# A minibinder against an ArsR family transcriptional regulator

The starting design is a 66-residue minibinder that lays its first and third helices against an ArsR family transcriptional regulator from bacteria. Every structure and outcome here is computed, and none comes from a binding measurement.

Target sequence: MDAREWKRCELQAEVLKALAHPIRLAIVQHLASGEKCVCEIVEHVGTTQSNISKHLGILKKAGIIRDRKEGLSVYYRLVMPCAVSFFRCVQNILERQTSERSAVLQGASPEVRQTPSQRQWRISP

Starting design: PSAQEELLLALAAPAQSLISVALDRTPETIDRHIRRLEETIAGMKDEEARESIRDFIRDLREMKAQ

Structure prediction before any mutation:
């Protein structure tokens, strides 16, 4: 493999690695609705601020988000919104495959949304 | 092609664009990917797959407008 081909592979892997983490995907999806401050992101994701700051740094280095400072607050904005629709497509494929398997096994139509009162599974071992 | 095969294409076709625009965000590159994806939609029958690619194209246009 020549050096140019190797470098191209490294750049591609860096982009994919930046998105290949559940916390970073949650951050990206949260930012799809608009700019957020760090405290909003921490509250939404439900982990420590130091952990969120680490993941924000990874996303920023990859060019997926940008920050701006306003007073004492730091705000982040999604600058690569196509990542949102890309991973929404992944979710749709996974959900469709799961729903089709469940419908075949149970003989019922798949449900996209459910009320909170849906009963738990009651299958005996 | 089955509906499931078209849904997988709805992931594969944008995957090239995702990586390309992460590395090169010029309007020319973004426009090239939009045209390619519009051609992909024109050949598809599954509406869920077409909608997924349309959403991706909308996001590319938003990115270009930045």
């Amino acid at each position: 493999m020549d050096a140019r081909e190797w470098k191209r592979c490294e750049l591609q892997a860096e982009v994919l690695k930046a998105l290949a983490h559940p916390i970073r995907l949650a951050i990206v999806q949260h930012l799809a609705s608009g700019e957020k401050c760090v405290c909003e992101i921490v509250e939404h994701v439900g982990t420590t601020q130091s952990n969120i700051s680490k993941h924000l740094g990874i996303l920023k280095k990859a060019g997926i988000i940008r920050d701006r400072k306003e007073g004492l607050s730091v705000y982040y904005r999604l600058v690569m919104p196509c990542a949102v629709s890309f991973f929404r497509c992944v979710q749709n494929i996974l959900e469709r495959q799961t729903s089709e398997r469940s419908a075949v096994l149970q003989g019922a139509s798949p449900e996209v949304r459910q009320t909170p009162s849906q009963r738990q599974w009651r299958i005996s071992p | 092609p089955s509906a499931q095969e078209e849904l997988l294409l709805a992931l594969a076709a944008p995957a090239q664009s995702l990586i390309s625009v992460a590395l090169d965000r010029t309007p020319e590159t973004i426009d090239r990917h939009i045209r390619r994806l519009e051609e992909t939609i024109a050949g598809m029958k599954d509406e869920e797959a077409r909608e997924s690619i349309r959403d991706f194209i909308r996001d590319l246009r938003e990115m270009k407008a930045q």

On binder helix 1, Leu11, Ala15 and Leu18 gather around target Phe86, while Ile19, Ala22 and Leu23 reach a helix near the target's N-terminus. Binder helix 3 covers target Pro81 and Cys82 and forms salt bridges with target Arg88 and Arg96. All mutations are in the binder, and each mutant is compared with the working design, the best one so far.

## The middle of helix 1

Is Ile19 to Thr bad news for binding? No, it is predicted to be good news. Isoleucine rests against target Gln12 and Leu16. Threonine keeps both contacts and adds a hydrogen bond to Gln12, so its hydroxyl and methyl groups probably suit this partly polar spot. Nearby, binder Leu23 trades target Val15 for Arg8. The mutant becomes the working design.

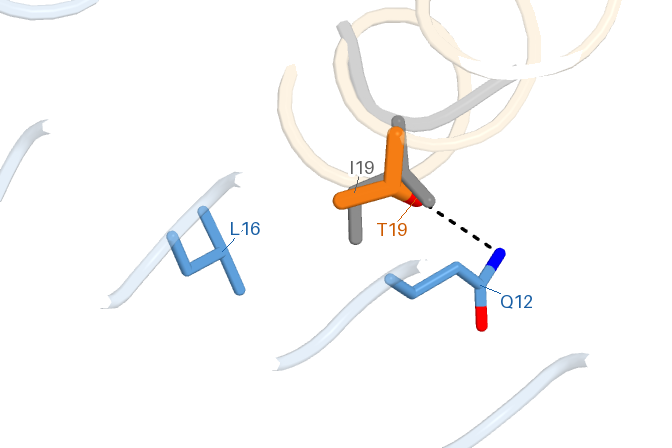
Ile19 to Thr beside target Gln12 and Leu16, with the old side chain gray, the new one orange and target residues blue. Each close-up shows one of several predicted models, with close polar atoms joined by dashes; the text counts only contacts that most of the models share.

Does Pro14 to Gln favour or disfavour binding? It strongly favours predicted binding. Proline only grazes target Phe86, whereas glutamine lies against both Phe86 and Cys89. The backbone of binder Ala3 also gains a hydrogen bond to target Arg96, though binder Leu23 leaves target Arg8. The benefit may come from fuller packing and from restoring the backbone NH that proline cannot offer a helix. Gln14 is carried forward.

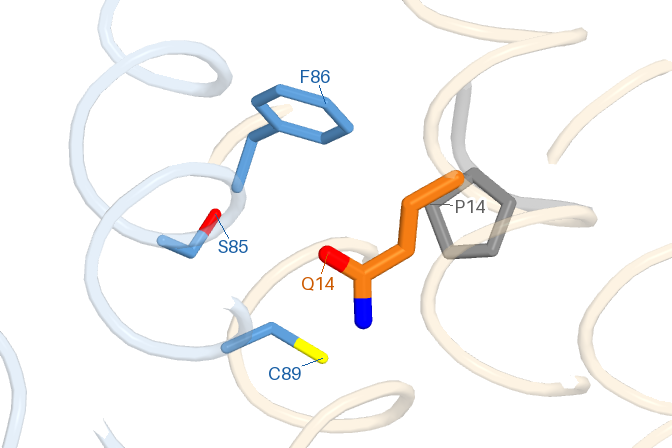
Pro14 to Gln, with target Ser85, Phe86 and Cys89.

## The ends of the binder chain

Would Met63 to Glu disrupt binding? Yes, modelled binding is severely disrupted. Methionine touches target Met80 and Pro81, but glutamate keeps only Pro81, and the distant bond from binder Ala3 to target Arg96 disappears. A carboxylate is probably a poor cover for this nonpolar patch. Met63 stays.

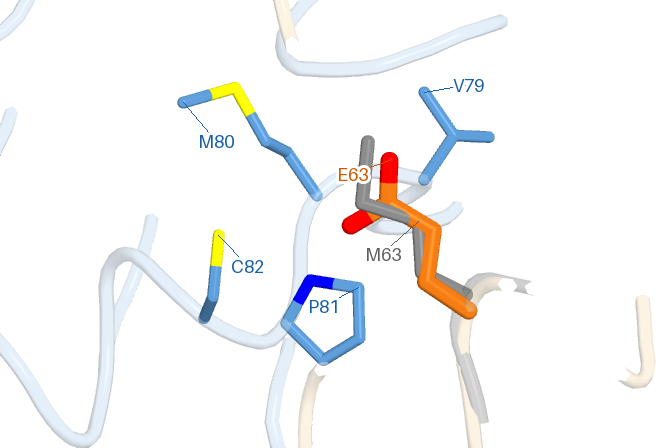
Met63 to Glu, with target Val79, Met80, Pro81 and Cys82.

Is Ala3 to Pro bad news for the binder? No, the prediction is neither good nor bad. The hydrogen bond to target Arg96 uses the backbone, and proline preserves it. Contacts appear elsewhere, including binder Glu48 with target Asn92 and binder Ser52 with target Cys89, but bring no clear benefit. Ala3 is retained.

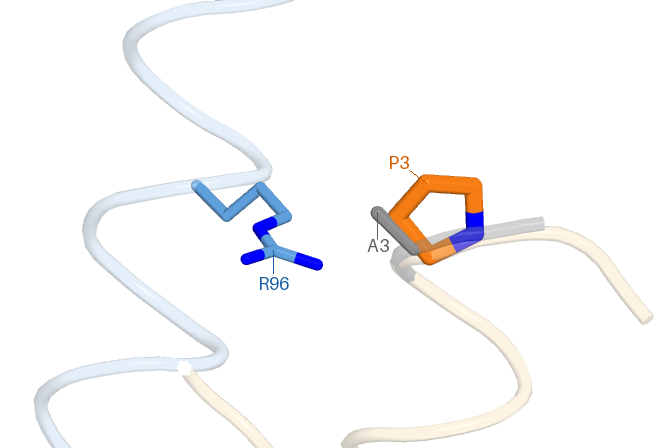
Ala3 to Pro, with target Arg96.

## Helix 1 and the loop before helix 3

Do Gln14 to Arg and Leu23 to Lys together favour or disfavour binding? They strongly disfavour it in the prediction. Gln14 normally meets target Phe86 and Cys89, and Leu23 meets target Leu11 and Gln12. The mutant cannot be placed reliably on the target, so its contacts are unknown. Positive charges may be unwelcome beside these largely nonpolar residues, but neither mutation can be blamed alone. Both are dropped.

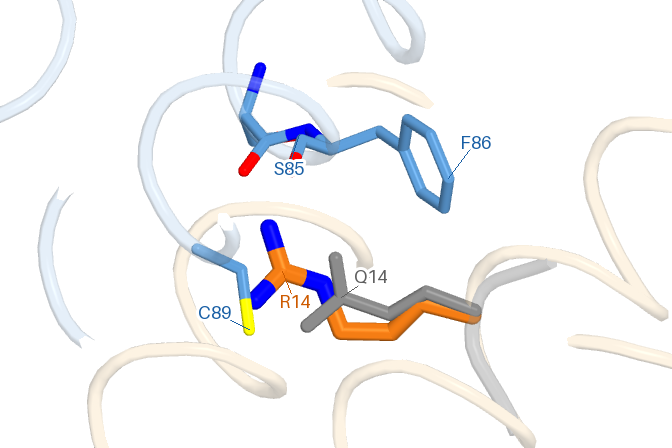
Gln14 to Arg, laid onto the working design's pose, with target Ser85, Phe86 and Cys89.

Would Met44 to Leu disrupt binding? No, computed binding looks undisturbed. Neither side chain makes lasting contact with the target from this loop, so exchanging one hydrophobic residue for another plausibly leaves the interface alone. The working design keeps Met44.

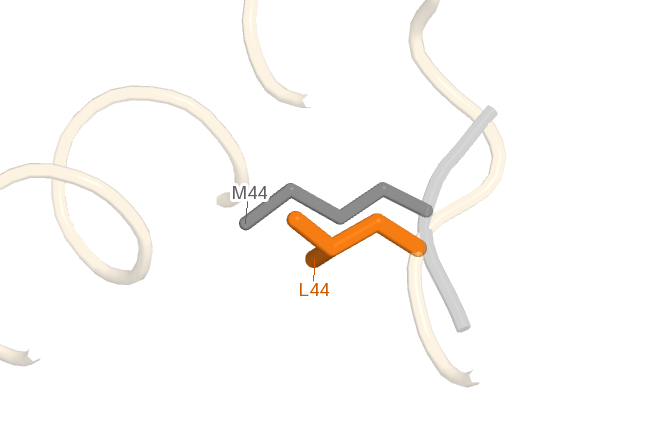
Met44 to Leu, with no target residue near enough to be drawn.

Is Leu18 to Gln bad news for binding? Yes, it is predicted to be very bad news. Leucine nestles among target Met80, Cys82, Ala83 and Phe86, and with glutamine no dependable bound arrangement emerges. The likely reason is that an amide buried here would give up water without finding good hydrogen-bond partners. Leu18 stays.

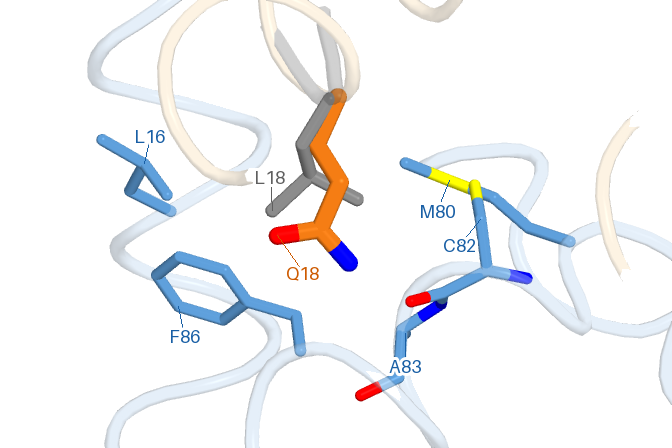
Leu18 to Gln, laid onto the working design's pose, with target Leu16, Met80, Cys82, Ala83 and Phe86.

Does pairing Thr19 to Ser with Ala22 to Tyr favour or disfavour binding? It heavily disfavours modelled binding. Serine keeps the hydrogen bond to target Gln12 but loses Leu16, and binder Leu23 slips off target Gln12. Tyrosine retains alanine's contacts with target Val15 and Met80 and bonds to the backbone of target Ala62, while binder Gln66 bonds to target Arg77. Lost packing at position 19 or crowding at 22 could outweigh these new hydrogen bonds, but the pair does not separate the two. Neither is kept.

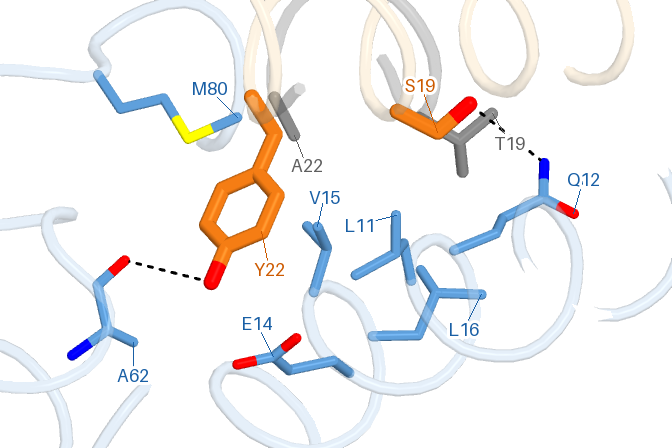
Thr19 to Ser and Ala22 to Tyr, with target residues including Gln12, Val15, Leu16, Ala62 and Met80.

## Helix 3 and the far end of helix 1

Would Leu60 to Gln disrupt binding? Yes, binding is expected to weaken. Leucine sits against target Cys82, which glutamine scarcely reaches. New contacts from binder Arg25 to target Met80 and binder Gln66 to target Arg77 do not compensate, suggesting that the cysteine is better served by a nonpolar neighbour. Leu60 remains.

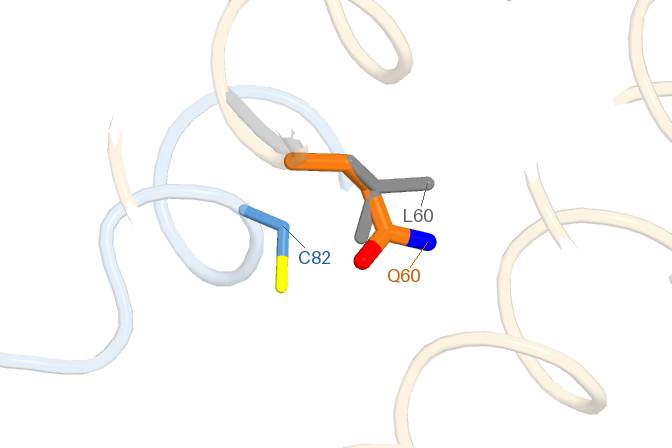
Leu60 to Gln, with target Cys82.

Is Phe56 to Leu bad news for the binder? Yes, predicted binding suffers greatly. The ring spans target Cys82, Ser85 and Phe86, whereas the leucine mutant has no trustworthy placement. Since leucine is also hydrophobic, the ring's size and flat shape probably matter. Phe56 stays.

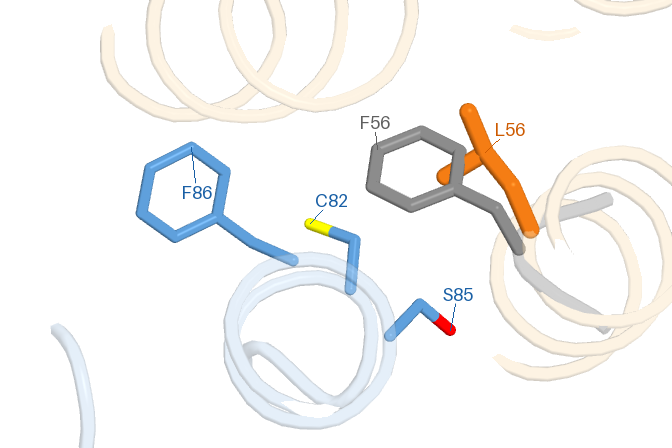
Phe56 to Leu, with target Cys82, Ser85 and Phe86.

Do Leu23 to Ser and Asp59 to Tyr together favour or disfavour binding? They sharply disfavour computed binding. In the working design, Leu23 touches target Leu11 and Gln12, while Asp59 lies over target Pro81 and Cys82 and hydrogen-bonds to Ser85. How the mutant would sit is uncertain. Serine offers less packing surface and tyrosine may be too large for its site, so either or both could be responsible. Both are discarded.

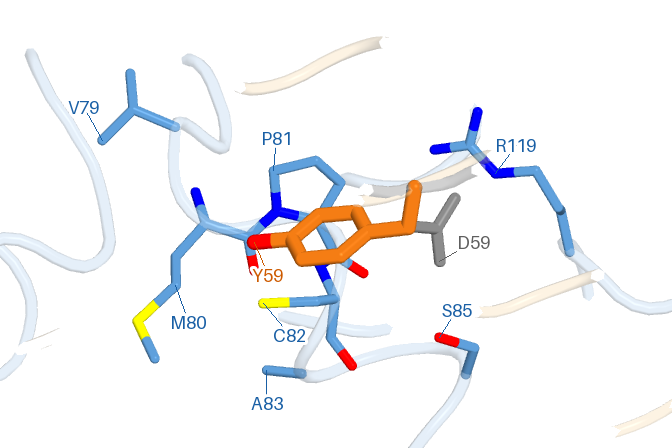
Asp59 to Tyr, laid onto the working design's pose, with target residues including Pro81, Cys82 and Ser85.

Would Asp55 to Glu disrupt binding? No, predicted binding is about the same. Aspartate only brushes target Ser85 and Arg88, while the longer glutamate leans on Ser85 and forms a salt bridge with Arg88. The cost of ordering flexible charged side chains and stripping their water may cancel the gain. Asp55 is retained.

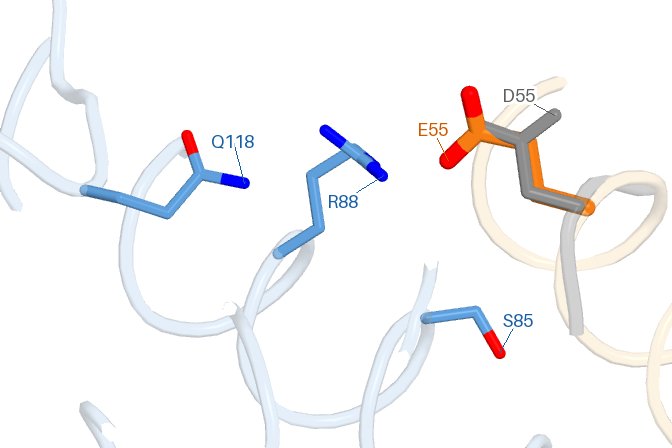
Asp55 to Glu, with target Ser85, Arg88 and Gln118.

Is Leu23 to Phe bad news for binding? Yes, the prediction is worse. Phenylalanine keeps leucine's contacts with target Leu11 and Gln12 and also reaches Arg8, so the contacts do not explain the decline. The rigid ring may simply fit less comfortably. Leu23 stays.

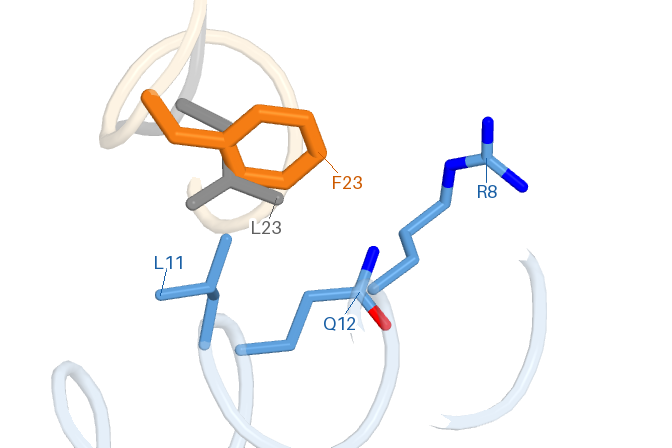
Leu23 to Phe, with target Arg8, Leu11 and Gln12.

Does Glu51 to Asp favour or disfavour binding? It is predicted to do neither. The charge is unchanged, and neither residue holds a steady contact with the target. Binder Leu23 picks up target Arg8 and binder Ser52 picks up target Cys89, without evident benefit. Glu51 remains.

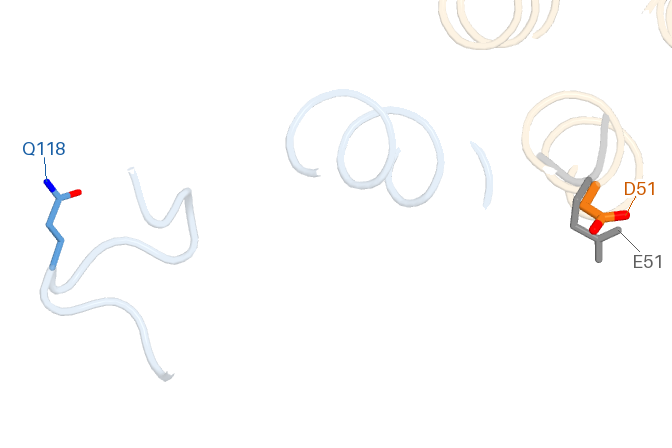
Glu51 to Asp, with target Gln118.

## Around target Arg96

Would Gln16 to Glu together with Glu48 to Leu disrupt binding? No, the pair enhances modelled binding. Position 16 has no stable target contact before or after. Position 48 gives up a salt bridge with target Arg96 and instead lies along Asn92 and Arg96. Binder Gln4 gains a hydrogen bond to the backbone of target Ile93, binder Arg25 meets target Met80, and binder Leu23 shifts from target Gln12 to Arg8. Leucine may suit arginine's hydrocarbon stem, but Glu16 could contribute through longer-range charge effects, so neither earns sole credit. Both enter the working design.

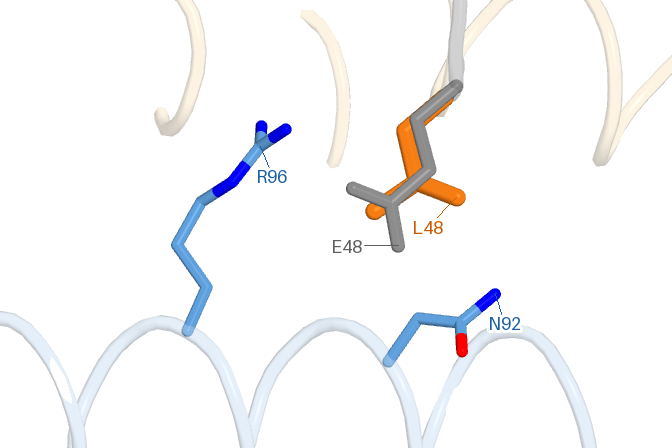
Glu48 to Leu, with target Asn92 and Arg96.

Is Gln4 to Phe bad news for the binder? Yes, its predicted binding weakens. The ring touches target Ile93, Arg96 and Gln97 but cannot make glutamine's hydrogen bond to the Ile93 backbone. Binder Ala3 and Leu48 lose their hold on target Arg96, and binder Arg58 comes close to the like-charged target Arg88. The added packing apparently does not repay these costs. Gln4 stays.

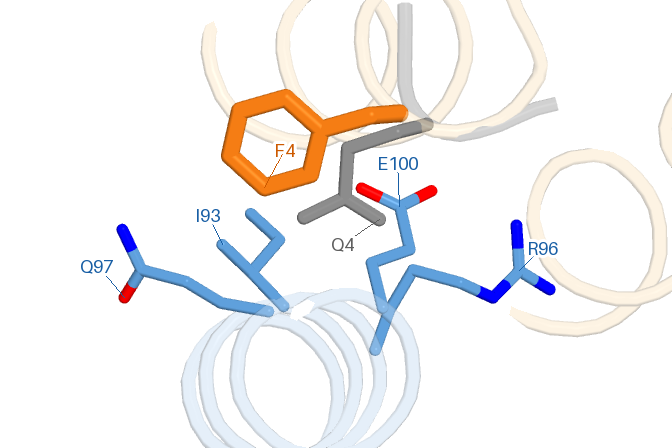
Gln4 to Phe, with target Ile93, Arg96, Gln97 and Glu100.

## Along the binding face of helix 1

Does returning Thr19 to Ile favour or disfavour binding now? It disfavours predicted binding. Isoleucine keeps target Leu16 but loses Gln12, hydrogen bond included. Among other shifts, binder Ser20 loses a hydrogen bond to target Arg8, and binder Leu23 leaves that residue too. Threonine thus beats isoleucine in two different backgrounds, which supports a role for its hydroxyl. Thr19 is kept.

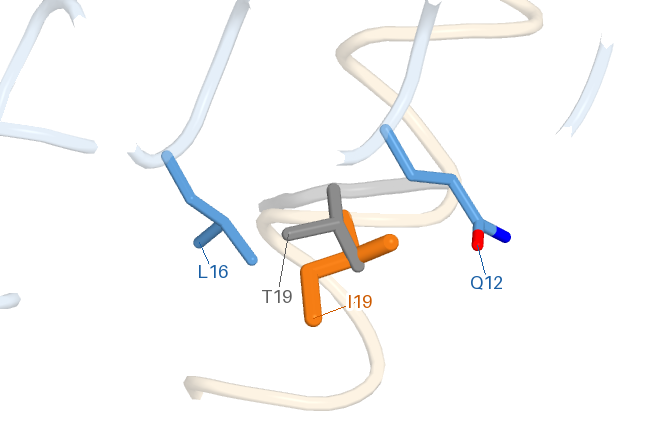
Thr19 to Ile, with target Gln12 and Leu16.

Would Leu18 to Arg disrupt binding? Yes, the computed disruption is severe. Leucine's fit among target Met80, Cys82, Ala83 and Phe86 gives way to a complex too uncertain to interpret. Together with the glutamine result, this suggests that the site rejects polar side chains, charged or not. Leu18 remains.

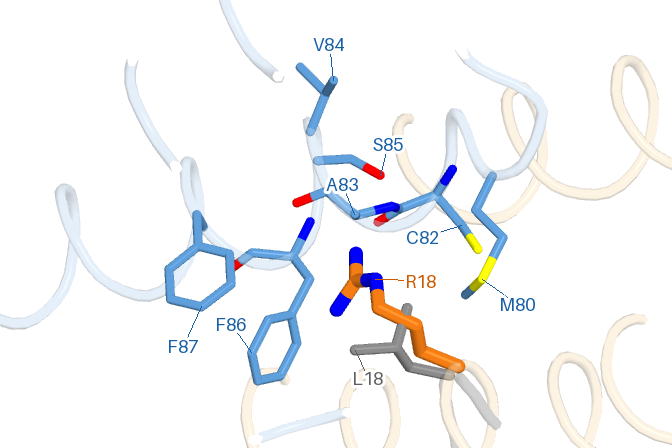
Leu18 to Arg, laid onto the working design's pose, with target residues including Met80, Cys82, Ala83 and Phe86.

Is Leu7 to Phe bad news for binding? Yes, binding is expected to decline. Both side chains contact target Asn92, Ile93 and Arg96, but with phenylalanine the hydrogen bonds from binder Ala3 to target Arg96 and from binder Gln4 to target Ile93 vanish. Farther off, binder Leu23 loses target Arg8 and the backbone of binder Asp55 bonds to target Ser85. The larger ring may nudge the start of helix 1 out of position. Leu7 stays.

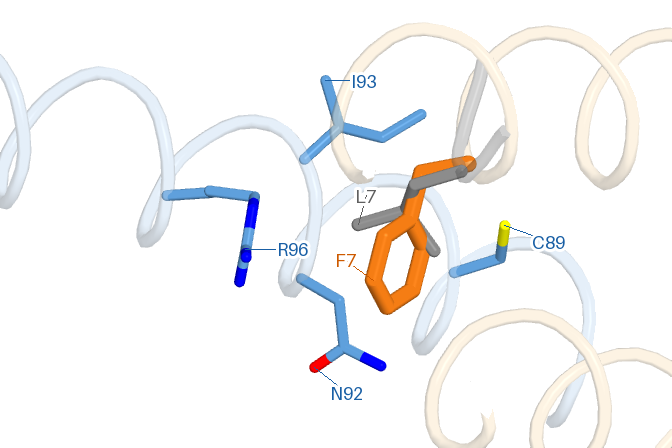
Leu7 to Phe, with target Cys89, Asn92, Ile93 and Arg96.

## The whole interface

The best design overall carries Pro14 to Gln, Gln16 to Glu, Ile19 to Thr and Glu48 to Leu. It is predicted to bind far better than the starting design, and its interface is modelled with confidence.

Final design: PSAQEELLLALAAQAESLTSVALDRTPETIDRHIRRLEETIAGMKDELARESIRDFIRDLREMKAQ

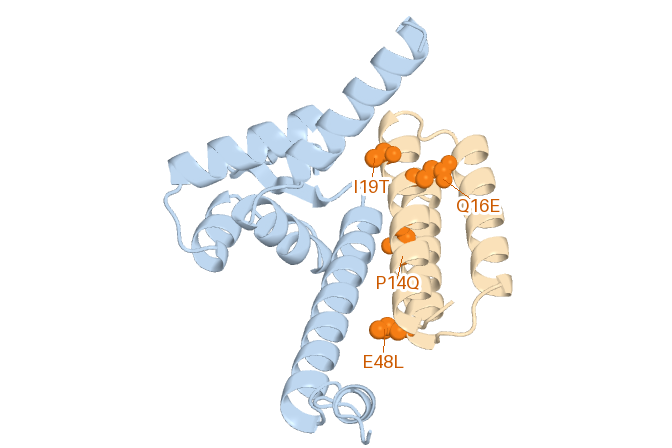
The final complex, with the target pale blue, the binder pale orange and side chains that differ from the start as orange spheres.

What does this target want from a binder? The predictions favour a fitted hydrophobic cover over target Met80, Pro81, Cys82 and Phe86. On the binder, that means leucine at 18 and 60, an aromatic ring at 56 and methionine at 63. Binder Leu11 extends the cover toward target Val90 and Ile93, and binder Asp59 bonds to target Ser85, though neither is tested alone.

Around this core, they favour particular polar residues on the binder: glutamine over proline at 14, threonine at 19 to serve both target Gln12 and Leu16, and glutamine at 4 to reach the backbone of target Ile93. Leucine at 48, beside target Arg96, is favoured in company with glutamate at 16.

The predictions argue against polar replacements at binder positions 18, 60 and 63, against shrinking 56 to leucine, and against phenylalanine at 4, 7 or 23. The substitutions tried at 3, 44, 51 and 55 make little difference. An extra contact or salt bridge does not by itself improve predicted binding, and the favoured designs are those that refine the edges while leaving the hydrophobic core intact.